# Mutating a helical minibinder against a probable molybdenum cofactor guanylyltransferase

The target is a probable molybdenum cofactor guanylyltransferase from Paenibacillaceae: MEISAIILAGGRSSRMGRNKAMLPLAGVPVIERLIGQLEQVVGHIVIAGGNNDTYGHLGVEVVHDVFPEKGPLSGLHAGLTACSTLWSLVVACDMPFADQRVFRQIVESTANAESDQGLDKKGETDKKRTEAIVASVGGRLHPLLGAYRRSVLPGLSQELINGNLKMTKWVESLQAEYVDEKILCASTGLPPELLQFNMNKPDDYLYAKRIFNSEV

The starting design is a 91-residue minibinder: VYDSDELDRLYEQARRSGDFTDDELEELAWYIMDFEYFRSLVSHLRRRASRSRNRGERRAARERLREFRRRADHFEDRLDEFDDLHRRLRQ

The predicted pose of the binder on its target:
């Protein structure tokens, strides 16, 4: 099954005031690192860049929000609109430790979700289809580390029109499967602290930089 | 003049010394982050600009490179000022 990936890179943290996707870790900007990891796993990558024009040099399609200033749901909508595949993997640009091992596990979950639903049913007029795969780490859902079926777009558009911008609440309205922390840790060898790490402030960047500089 | 390892050492030495408040350490973290950010942009855009065959794209890239280089120099100056202060406090 061919799958696309969406890197969400349109948000600006008011505390950082900078495009954190361009911060280098071991000499490589986070966004370039994510592209390199995703290229091993998916056939098509888009950057949902919001209003940001700094990504044009990366050789990857950049898309802008249809629903401006409506948070990460806007970026997800723009990315899903630009992808033609049945499923799209999603990663936030502030998750520097997400790598191809995590991405492979998520892609396998989408493939399993499609196989289970397509083979066992006759006359499926009211079946419930899995619409999302979402990482569950540290006792929390991480909606921006997962995958979404393209069929979520009409409902997502309606939520954006209605001003319902809470990502976690929207995901709870979907037929979602969760990739458990135990599965992710076992398949990747990464600890939960890194799997859920978000780079939100300069101290987070310095922490990530030290880890990347000291290993690999 | 700072490489990434030198910046890590600068921050860790300042943090471990006990000579700086949390706000001062946060300010140092901002200077380090911004210096690395703009230096990285200069490096990557220079490579892209030299490979483009489009005259308009090369001109726009060179203009952005000049801007980002000025920003990197600005934050390097702030790092130098901090490093000088730290050395004086430890004498």
């Amino acid at each position: 099954m061919e799958i696309s990936a969406i890197i969400l890179a349109g948000g600006r943290s008011s505390r950082m005031g900078r495009n954190k996707a361009m911060l280098p870790l071991a000499g490589v900007p986070v966004i370039e690192r994510l592209i390199g990891q995703l290229e091993q796993v998916v056939g098509h990558i888009v950057i949902a860049g919001g209003n940001n024009d700094t990504y044009g040099h990366l050789g990857v399609e950049v898309v802008h929000d249809v629903f401006p200033e409506k948070g990460p749901l806007s970026g997800l909508h723009a990315g899903l609109t630009a992808c033609s595949t049945l499923w799209s993997l999603v990663v936030a640009c502030d998750m520097p430790f997400a790598d191809q091992r995590v991405f492979r596990q998520i892609v396998e979950s989408t493939a399993n979700a499609e196989s289970d639903q397509g083979l066992d049913k006759k006359g499926e007029t009211d079946k419930k289809r899995t619409e999302a795969i979402v990482a569950s780490v540290g006792g929390r859902l991480h909606p921006l580390l997962g995958a979404y079926r393209r069929s979520v777009l009409p409902g997502l558009s309606q939520e954006l029109i209605n001003g319902n911008l809470k990502m976690t609440k929207w995901v709870e309205s979907l037929q979602a499967e969760y990739v458990d922390e135990k599965i992710l840790c076992a398949s990747t060898g990464l600890p939960p602290e890194l799997l859920q790490f978000n780079m939100n402030k300069p101290d987070d960047y310095l922490y990530a930089k030290r880890i990347f500089n000291s290993e690999v | 003049v700072y490489d990434s390892d030198e910046l890590d050492r600068l921050y860790e030495q300042a943090r471990r010394s006990g000579d700086f408040t949390d706000d001062e350490l946060e300010e140092l973290a901002w200077y380090i982050m911004d210096f690395e950010y703009f230096r990285s942009l200069v490096s990557h855009l220079r490579r892209r600009a030299s490979r483009s065959r489009n005259r308009g794209e090369r001109r726009a890239a060179r203009e952005r490179l000049r801007e980002f280089r000025r920003r990197a120099d600005h934050f390097e100056d702030r790092l130098d000022e901090f490093d000088d202060l730290h050395r004086r406090l430890r004498q």

The site combines a target loop, bearing Arg18, Met22, Leu23 and Pro24, with a target helix presenting Pro202, Tyr205, Leu206 and Lys209. The binder's second helix lies across both, while its first helix adds contacts to the target helix.

All structures and binding outcomes here come from computational prediction, not from measurement. Each design mutates the parent sequence, the best one so far. Residues belong to the binder unless marked as the target's.

## Design 1: p.Asp22Asn, p.Asp34Met, p.His44Ala, p.Arg48Gln

These four mutations leave predicted binding about the same, so the parent sequence stays. Met34 gives up the salt bridge to target Arg18, while Ala44 settles against target His57 and Arg47 hydrogen-bonds to it. The changes may offset each other.

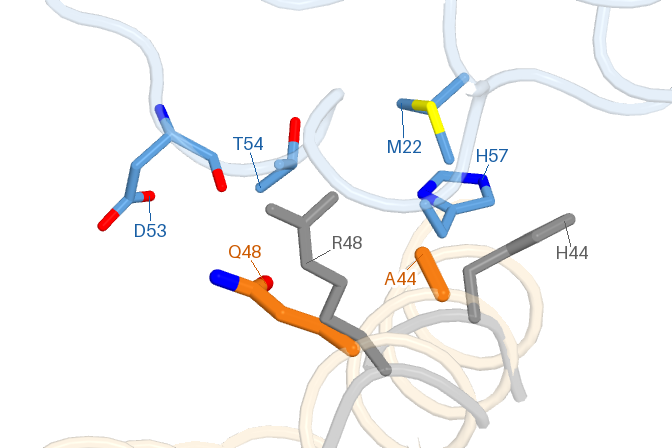
p.His44Ala and p.Arg48Gln near target Thr54 and His57, with the old binder overlaid on the new pose (old side chains gray, new orange, target blue). Throughout, dashed lines are the polar contacts of just the one model drawn; only those that persist from model to model count as bonds in the text.

## Design 2: p.Ser4Met, p.Leu7Ala, p.Leu45Phe, p.Arg48Tyr

This design ranks level with the parent sequence and is set aside. Met4 trades serine's hydrogen bonds to target Lys209 and Asn213 for contact with target Pro24, and both new aromatic rings meet target His57. The added packing may just repay the lost polar bonds.

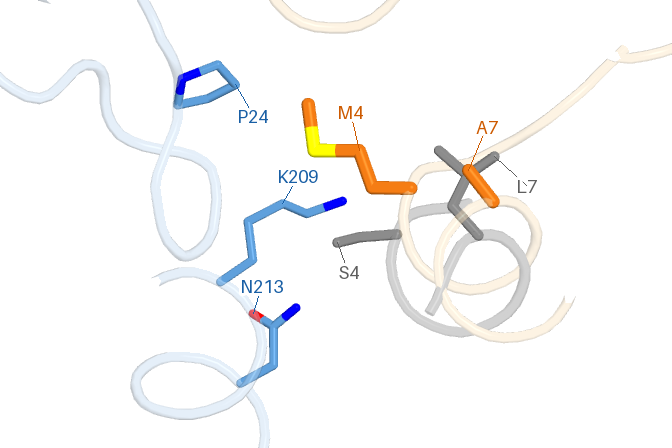
p.Ser4Met and p.Leu7Ala with target Pro24, Lys209 and Asn213.

## Design 3: p.Trp30His, p.Leu41Met

The double mutant is predicted to bind more tightly and becomes the parent sequence. Trp30 in the second helix covers target Arg15, Met16 and Pro202, whereas the smaller histidine keeps only the proline. Met41, like leucine, rests on target Met22. These contacts do not explain the gain.

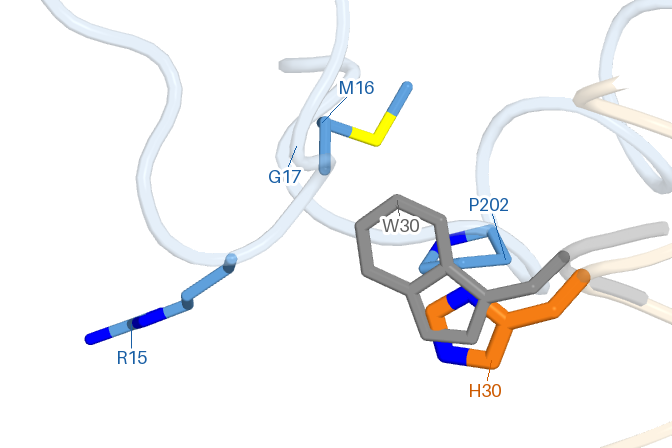
p.Trp30His with target Arg15, Met16 and Pro202.

## Design 4: p.Arg47Tyr, p.Arg64Asn

The modelled interaction gets weaker, and both mutations are dropped. Neutral Tyr47 cannot keep arginine's salt bridge to target Glu32 and finds no other partner, while Met33 slips off target Arg18. Position 64 makes no lasting contact either way, so the lost bridge is a plausible cause.

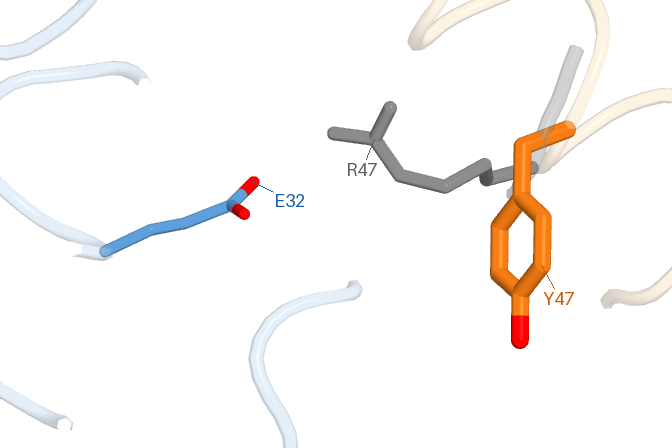
p.Arg47Tyr with target Glu32.

## Design 5: p.Glu36Arg, p.Phe75Trp

This pair brings a large predicted loss and is discarded. In the parent sequence, Glu36 sits against target Pro24 and Tyr205 and forms a salt bridge with target Lys209. Arginine there could repel the lysine, but the mutant cannot be placed reliably, so its contacts are unknown.

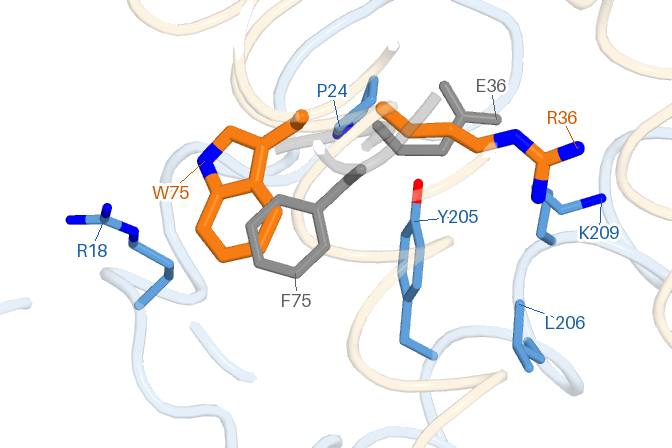
p.Glu36Arg and p.Phe75Trp with target Arg18, Tyr205 and Lys209.

## Design 6: p.Glu12Asp, p.Arg46Glu, p.Arg48Gln, p.Arg53Ser

The result is expected to be a stronger binder, and all four mutations carry forward. The contacts offer no clear reason: Asp12 loses the salt bridge to target Arg210, Gln48 only grazes target His57, and positions 46 and 53 have no steady partner. Removing three arginines might suit a site with several positive charges.

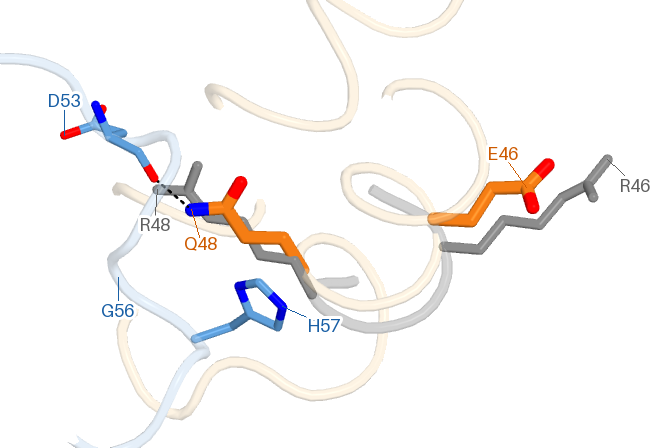
p.Arg48Gln and p.Arg46Glu with target Asp53, Gly56 and His57.

## Design 7: p.Asp8Thr, p.His44Ala

This design ranks lower and is not kept. Thr8, in the first helix, retains a hydrogen bond to target Asn213 but loses the salt bridge to target Lys209. Ala44 still touches target His57, without histidine's hydrogen bonds to that residue and the target Thr54 backbone. Either change could contribute, and a new bridge from Asp12 to target Arg210 apparently does not compensate.

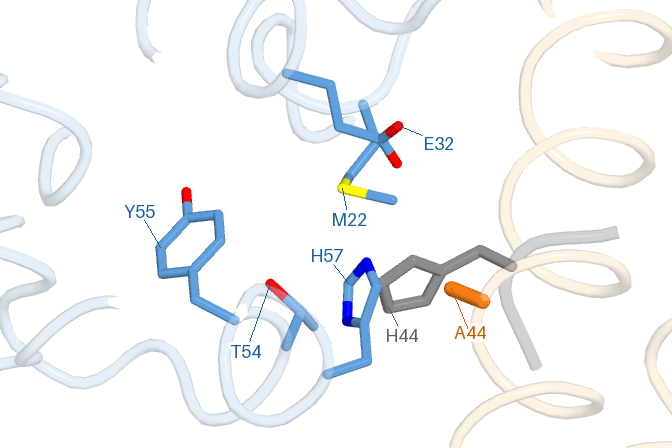
p.His44Ala with target Met22, Thr54 and His57.

## Design 8: p.Glu36Arg, p.Glu57Ile, p.Arg64Asn, p.Phe75Tyr

The mutant is predicted to bind far more weakly, leaving the parent sequence in place. The binder adopts a different pose in which Arg36 has no stable partner. As in design 5, reversing the charge that faces target Lys209 is the likely problem, though it is not tested alone.

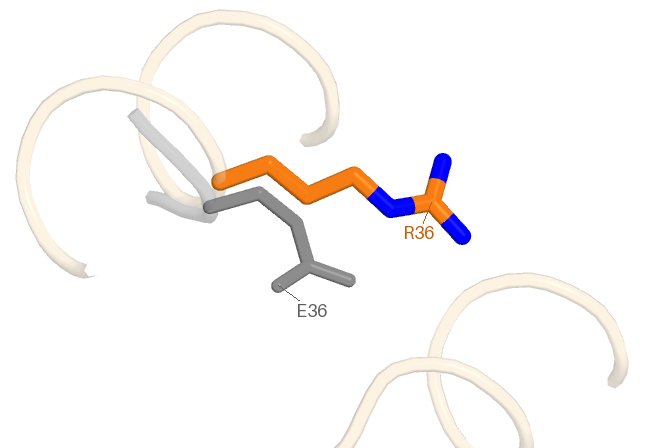
p.Glu36Arg, with the old binder overlaid on the new pose.

## Design 9: p.Ala29Glu, p.Met41Phe, p.His44Gln, p.Phe75Tyr

Together these give a predicted loss, and none is retained. Glu29 puts a negative charge beside target Asp203, where repulsion is likely. Phe41 keeps contact with target Met22 but not target Thr54, and Gln44 loses the hydrogen bond to that threonine's backbone. Tyr75 does add a hydrogen bond to target Arg18.

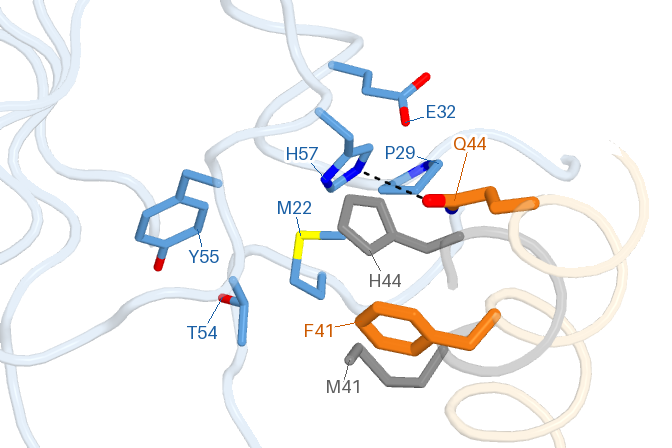
p.His44Gln and p.Met41Phe with target Met22, Thr54 and His57.

## Design 10: p.Leu7Phe, p.Tyr37Leu

A weaker binder is expected from this pair, so the parent sequence stands. Leu37 reaches the same four target loop residues as tyrosine, and position 7 still only brushes target Lys209. The cost may be indirect, since Phe38 leaves target Arg18 and Ser4 loses its hydrogen bond to target Asn213.

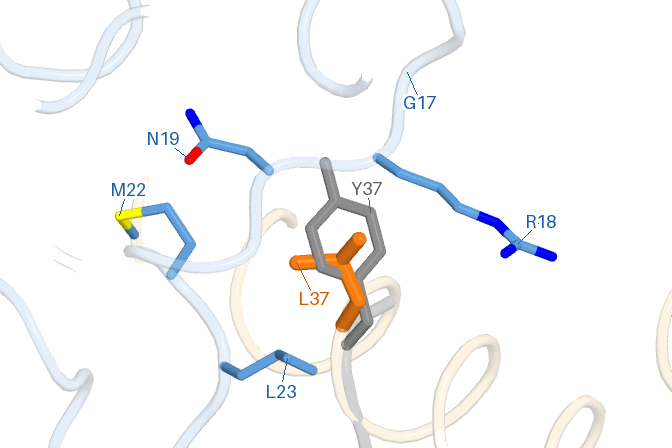
p.Tyr37Leu with target Arg18, Asn19, Met22 and Leu23.

## Design 12's precursor, design 11: p.Glu36Lys, p.Phe38Gly

This design ranks far lower and is dropped. No trustworthy pose emerges, so only the old contacts offer clues. Lysine reverses the charge paired with target Lys209, while glycine removes the ring lying against target Arg18 and may destabilize the second helix.

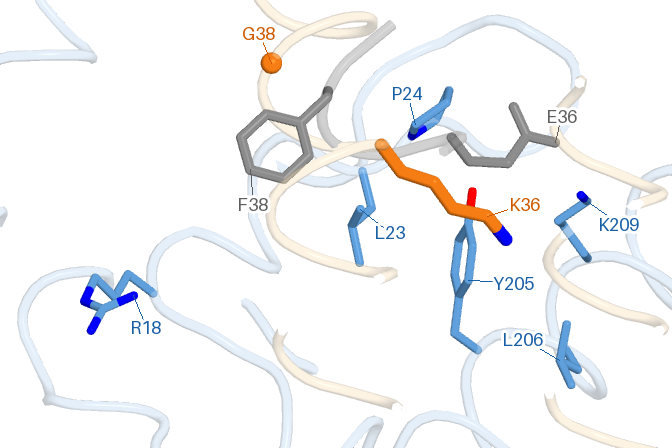
p.Glu36Lys and p.Phe38Gly with target Arg18, Tyr205 and Lys209.

## Design 12: p.Asp34Glu, p.Tyr37Met, p.Ala60Arg, p.Arg64Asn

The modelled interaction gets stronger, making this the parent sequence. Glu34 preserves the salt bridge to target Arg18, and flexible Met37 follows the target loop, reaching its Lys20 instead of its Met22. From the third helix, Arg60 forms a new salt bridge with target Asp53. Any of these could contribute, while Asn64 has no steady contact.

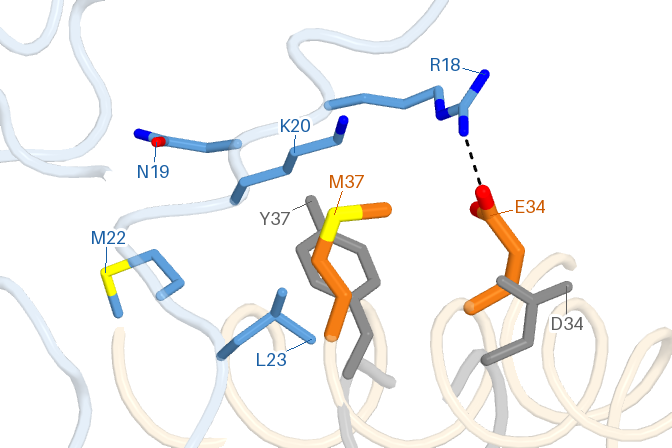
p.Tyr37Met and p.Asp34Glu with target Arg18, Lys20 and Met22.

## Design 13: p.Glu57Leu, p.Arg60Phe

Predicted binding weakens, and neither mutation stays. Phe60 lies against target Asp53 and Thr54 but cannot form arginine's salt bridge, and position 57 remains unengaged. A nonpolar ring is probably a poor substitute for a positive charge beside that aspartate.

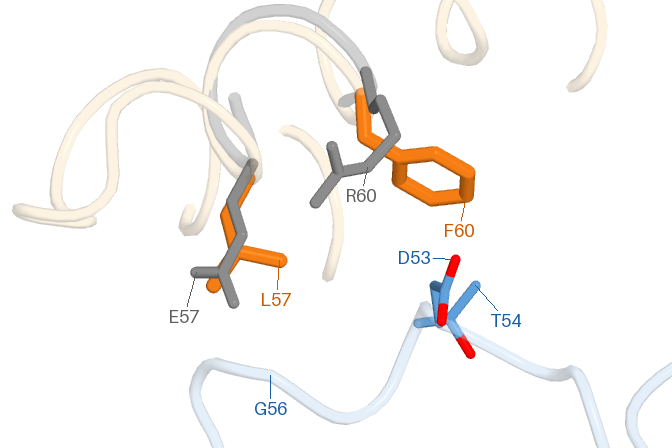
p.Arg60Phe and p.Glu57Leu with target Asp53 and Thr54.

## Design 14: p.Asp8Ser, p.Ala29Ser, p.Glu34Gln, p.Arg60Met

The predicted loss is large, and the parent sequence is retained. Three salt bridges vanish at once: position 8 to target Lys209, 34 to target Arg18, and 60 to target Asp53. Hydrogen bonds from Ser8 to target Lys209 and Ser29 to target Asp203 seem unable to replace so much charge pairing.

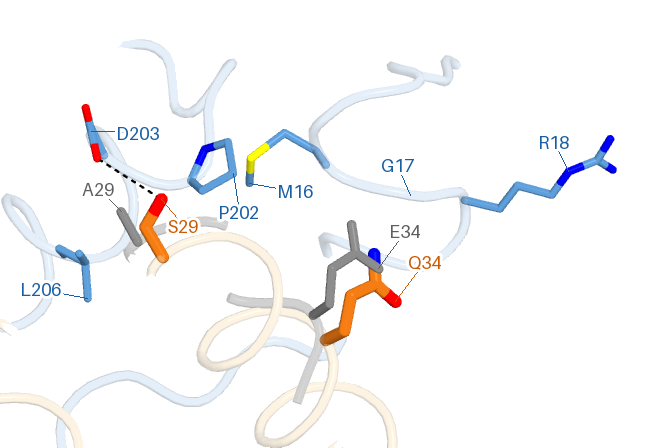
p.Ala29Ser and p.Glu34Gln with target Arg18, Pro202 and Asp203.

## Design 15: p.His44Ala, p.Ala61Leu

This pair ranks higher and is carried forward. Ala44 keeps only its packing against target His57, while Gln48 gains contact with target Gly56. Leu61 has no lasting target contact. A small residue at 44 may let the helix settle differently, but its appearance in designs 1 and 7 brings no predicted gain, so the accompanying mutations probably matter.

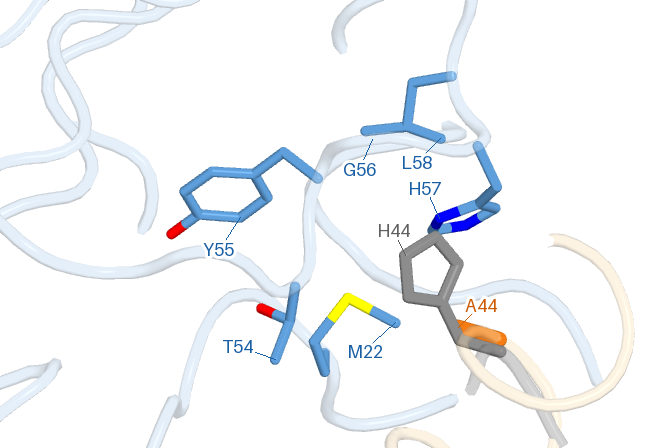
p.His44Ala with target Thr54, Gly56 and His57.

## Design 16: p.Met33Leu, p.Glu34Met, p.Leu45Lys, p.Gln48Glu

This mutant is expected to be a much weaker binder and is discarded. Leu33 keeps methionine's contacts, but target Arg18 loses its salt bridge from position 34 and its packing with Met37 and Phe38. Lys45 only skims target Thr54, and Glu48 leaves target Gly56. Because design 1 tolerates Met34, the broken bridge alone may not explain the drop.

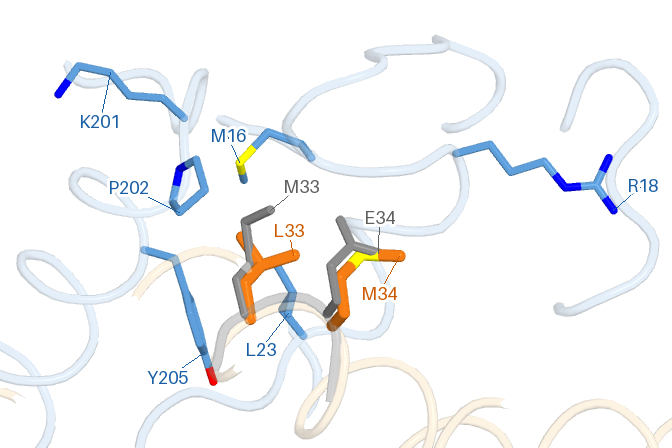
p.Met33Leu and p.Glu34Met with target Arg18, Leu23 and Tyr205.

## Design 17: p.Asp23Arg, p.Phe35Tyr, p.Arg47Tyr, p.Phe68Tyr

A predicted gain makes this the new parent sequence. Tyr68, in the third helix, carries a hydroxyl that phenylalanine lacks and hydrogen-bonds to target Asp53. Tyr47 again gives up the bridge to target Glu32, but unlike in design 4 it finds target His57, to which Gln48 now hydrogen-bonds. Positions 23 and 35 make no steady contact, suggesting that the benefit comes from this target loop.

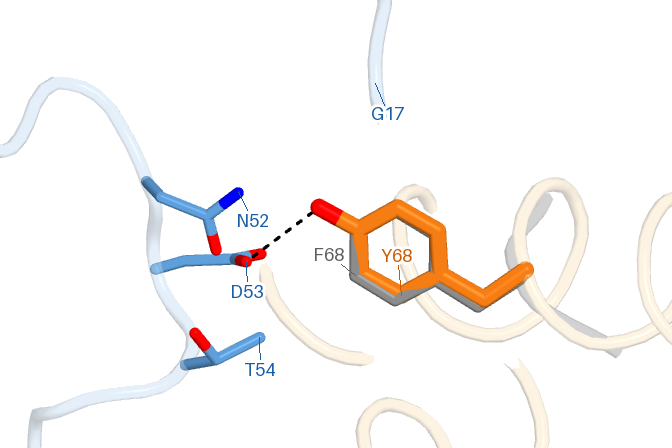
p.Phe68Tyr with target Gly17 and Asp53.

## Design 18: p.Ile32Glu, p.Ala44Ser, p.Tyr47Met, p.Gln48Arg

This combination is predicted to bind more weakly and is not adopted. Ser44 hydrogen-bonds to target Thr54 and His57, and Arg48 and Arg60 both form salt bridges with target Asp53. However, that aspartate loses Tyr68's hydrogen bond and Asn64's packing, and binder Glu32 brings charge near nonpolar target Leu206. Those costs may outweigh the new bonds.

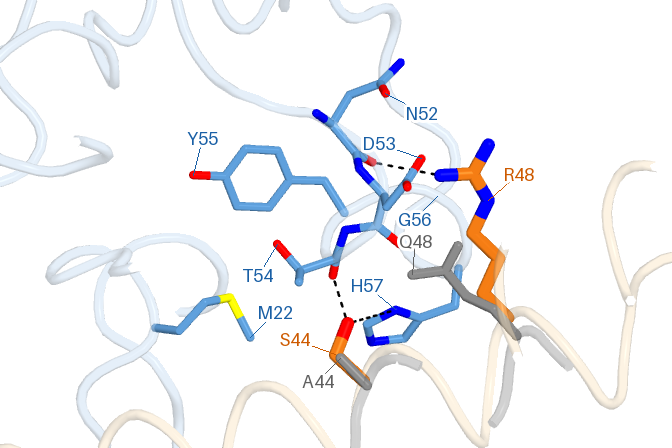
p.Gln48Arg and p.Ala44Ser with target Asp53, Thr54 and His57.

## The final sequence and what this target wants

Design 17 is the best overall and ranks far higher than the start, with a confidently predicted interface: VYDSDELDRLYDQARRSGDFTDRELEELAHYIMEYEMFRSMVSALEYQASRSSNRGERRRLRENLREYRRRADHFEDRLDEFDDLHRRLRQ

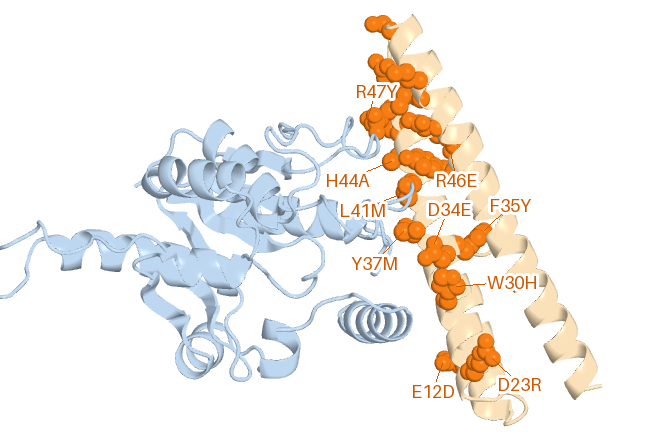
The whole final complex, with the target pale blue, the binder pale orange and side chains that differ from the start as orange spheres.

The predictions favor acidic side chains facing the target's positive charges: Asp8 and Glu36 at target Lys209, and aspartate or glutamate at position 34 for target Arg18. Glu36 has the strongest case, since every design with a positive charge there ranks far lower, although each also carries other mutations.

Along the second helix, they favor a largely nonpolar face. Small Ala29 fits against target Pro202 and Leu206, Met33 spans target Leu23 and Tyr205, and Met37, Phe38 and Met41 cover the target loop around its Arg18 and Met22. At the target loop from Asp53 to His57, they favor amides and tyrosines that can pack or hydrogen-bond, here Tyr47, Gln48, Asn64 and Tyr68. Arg60 accompanies an earlier predicted gain, but its salt bridge is absent from the final model.

The predictions argue against a positive charge at 36, an acid at 29 beside target Asp203, stripping contacts from target Arg18, and removing several salt bridges together.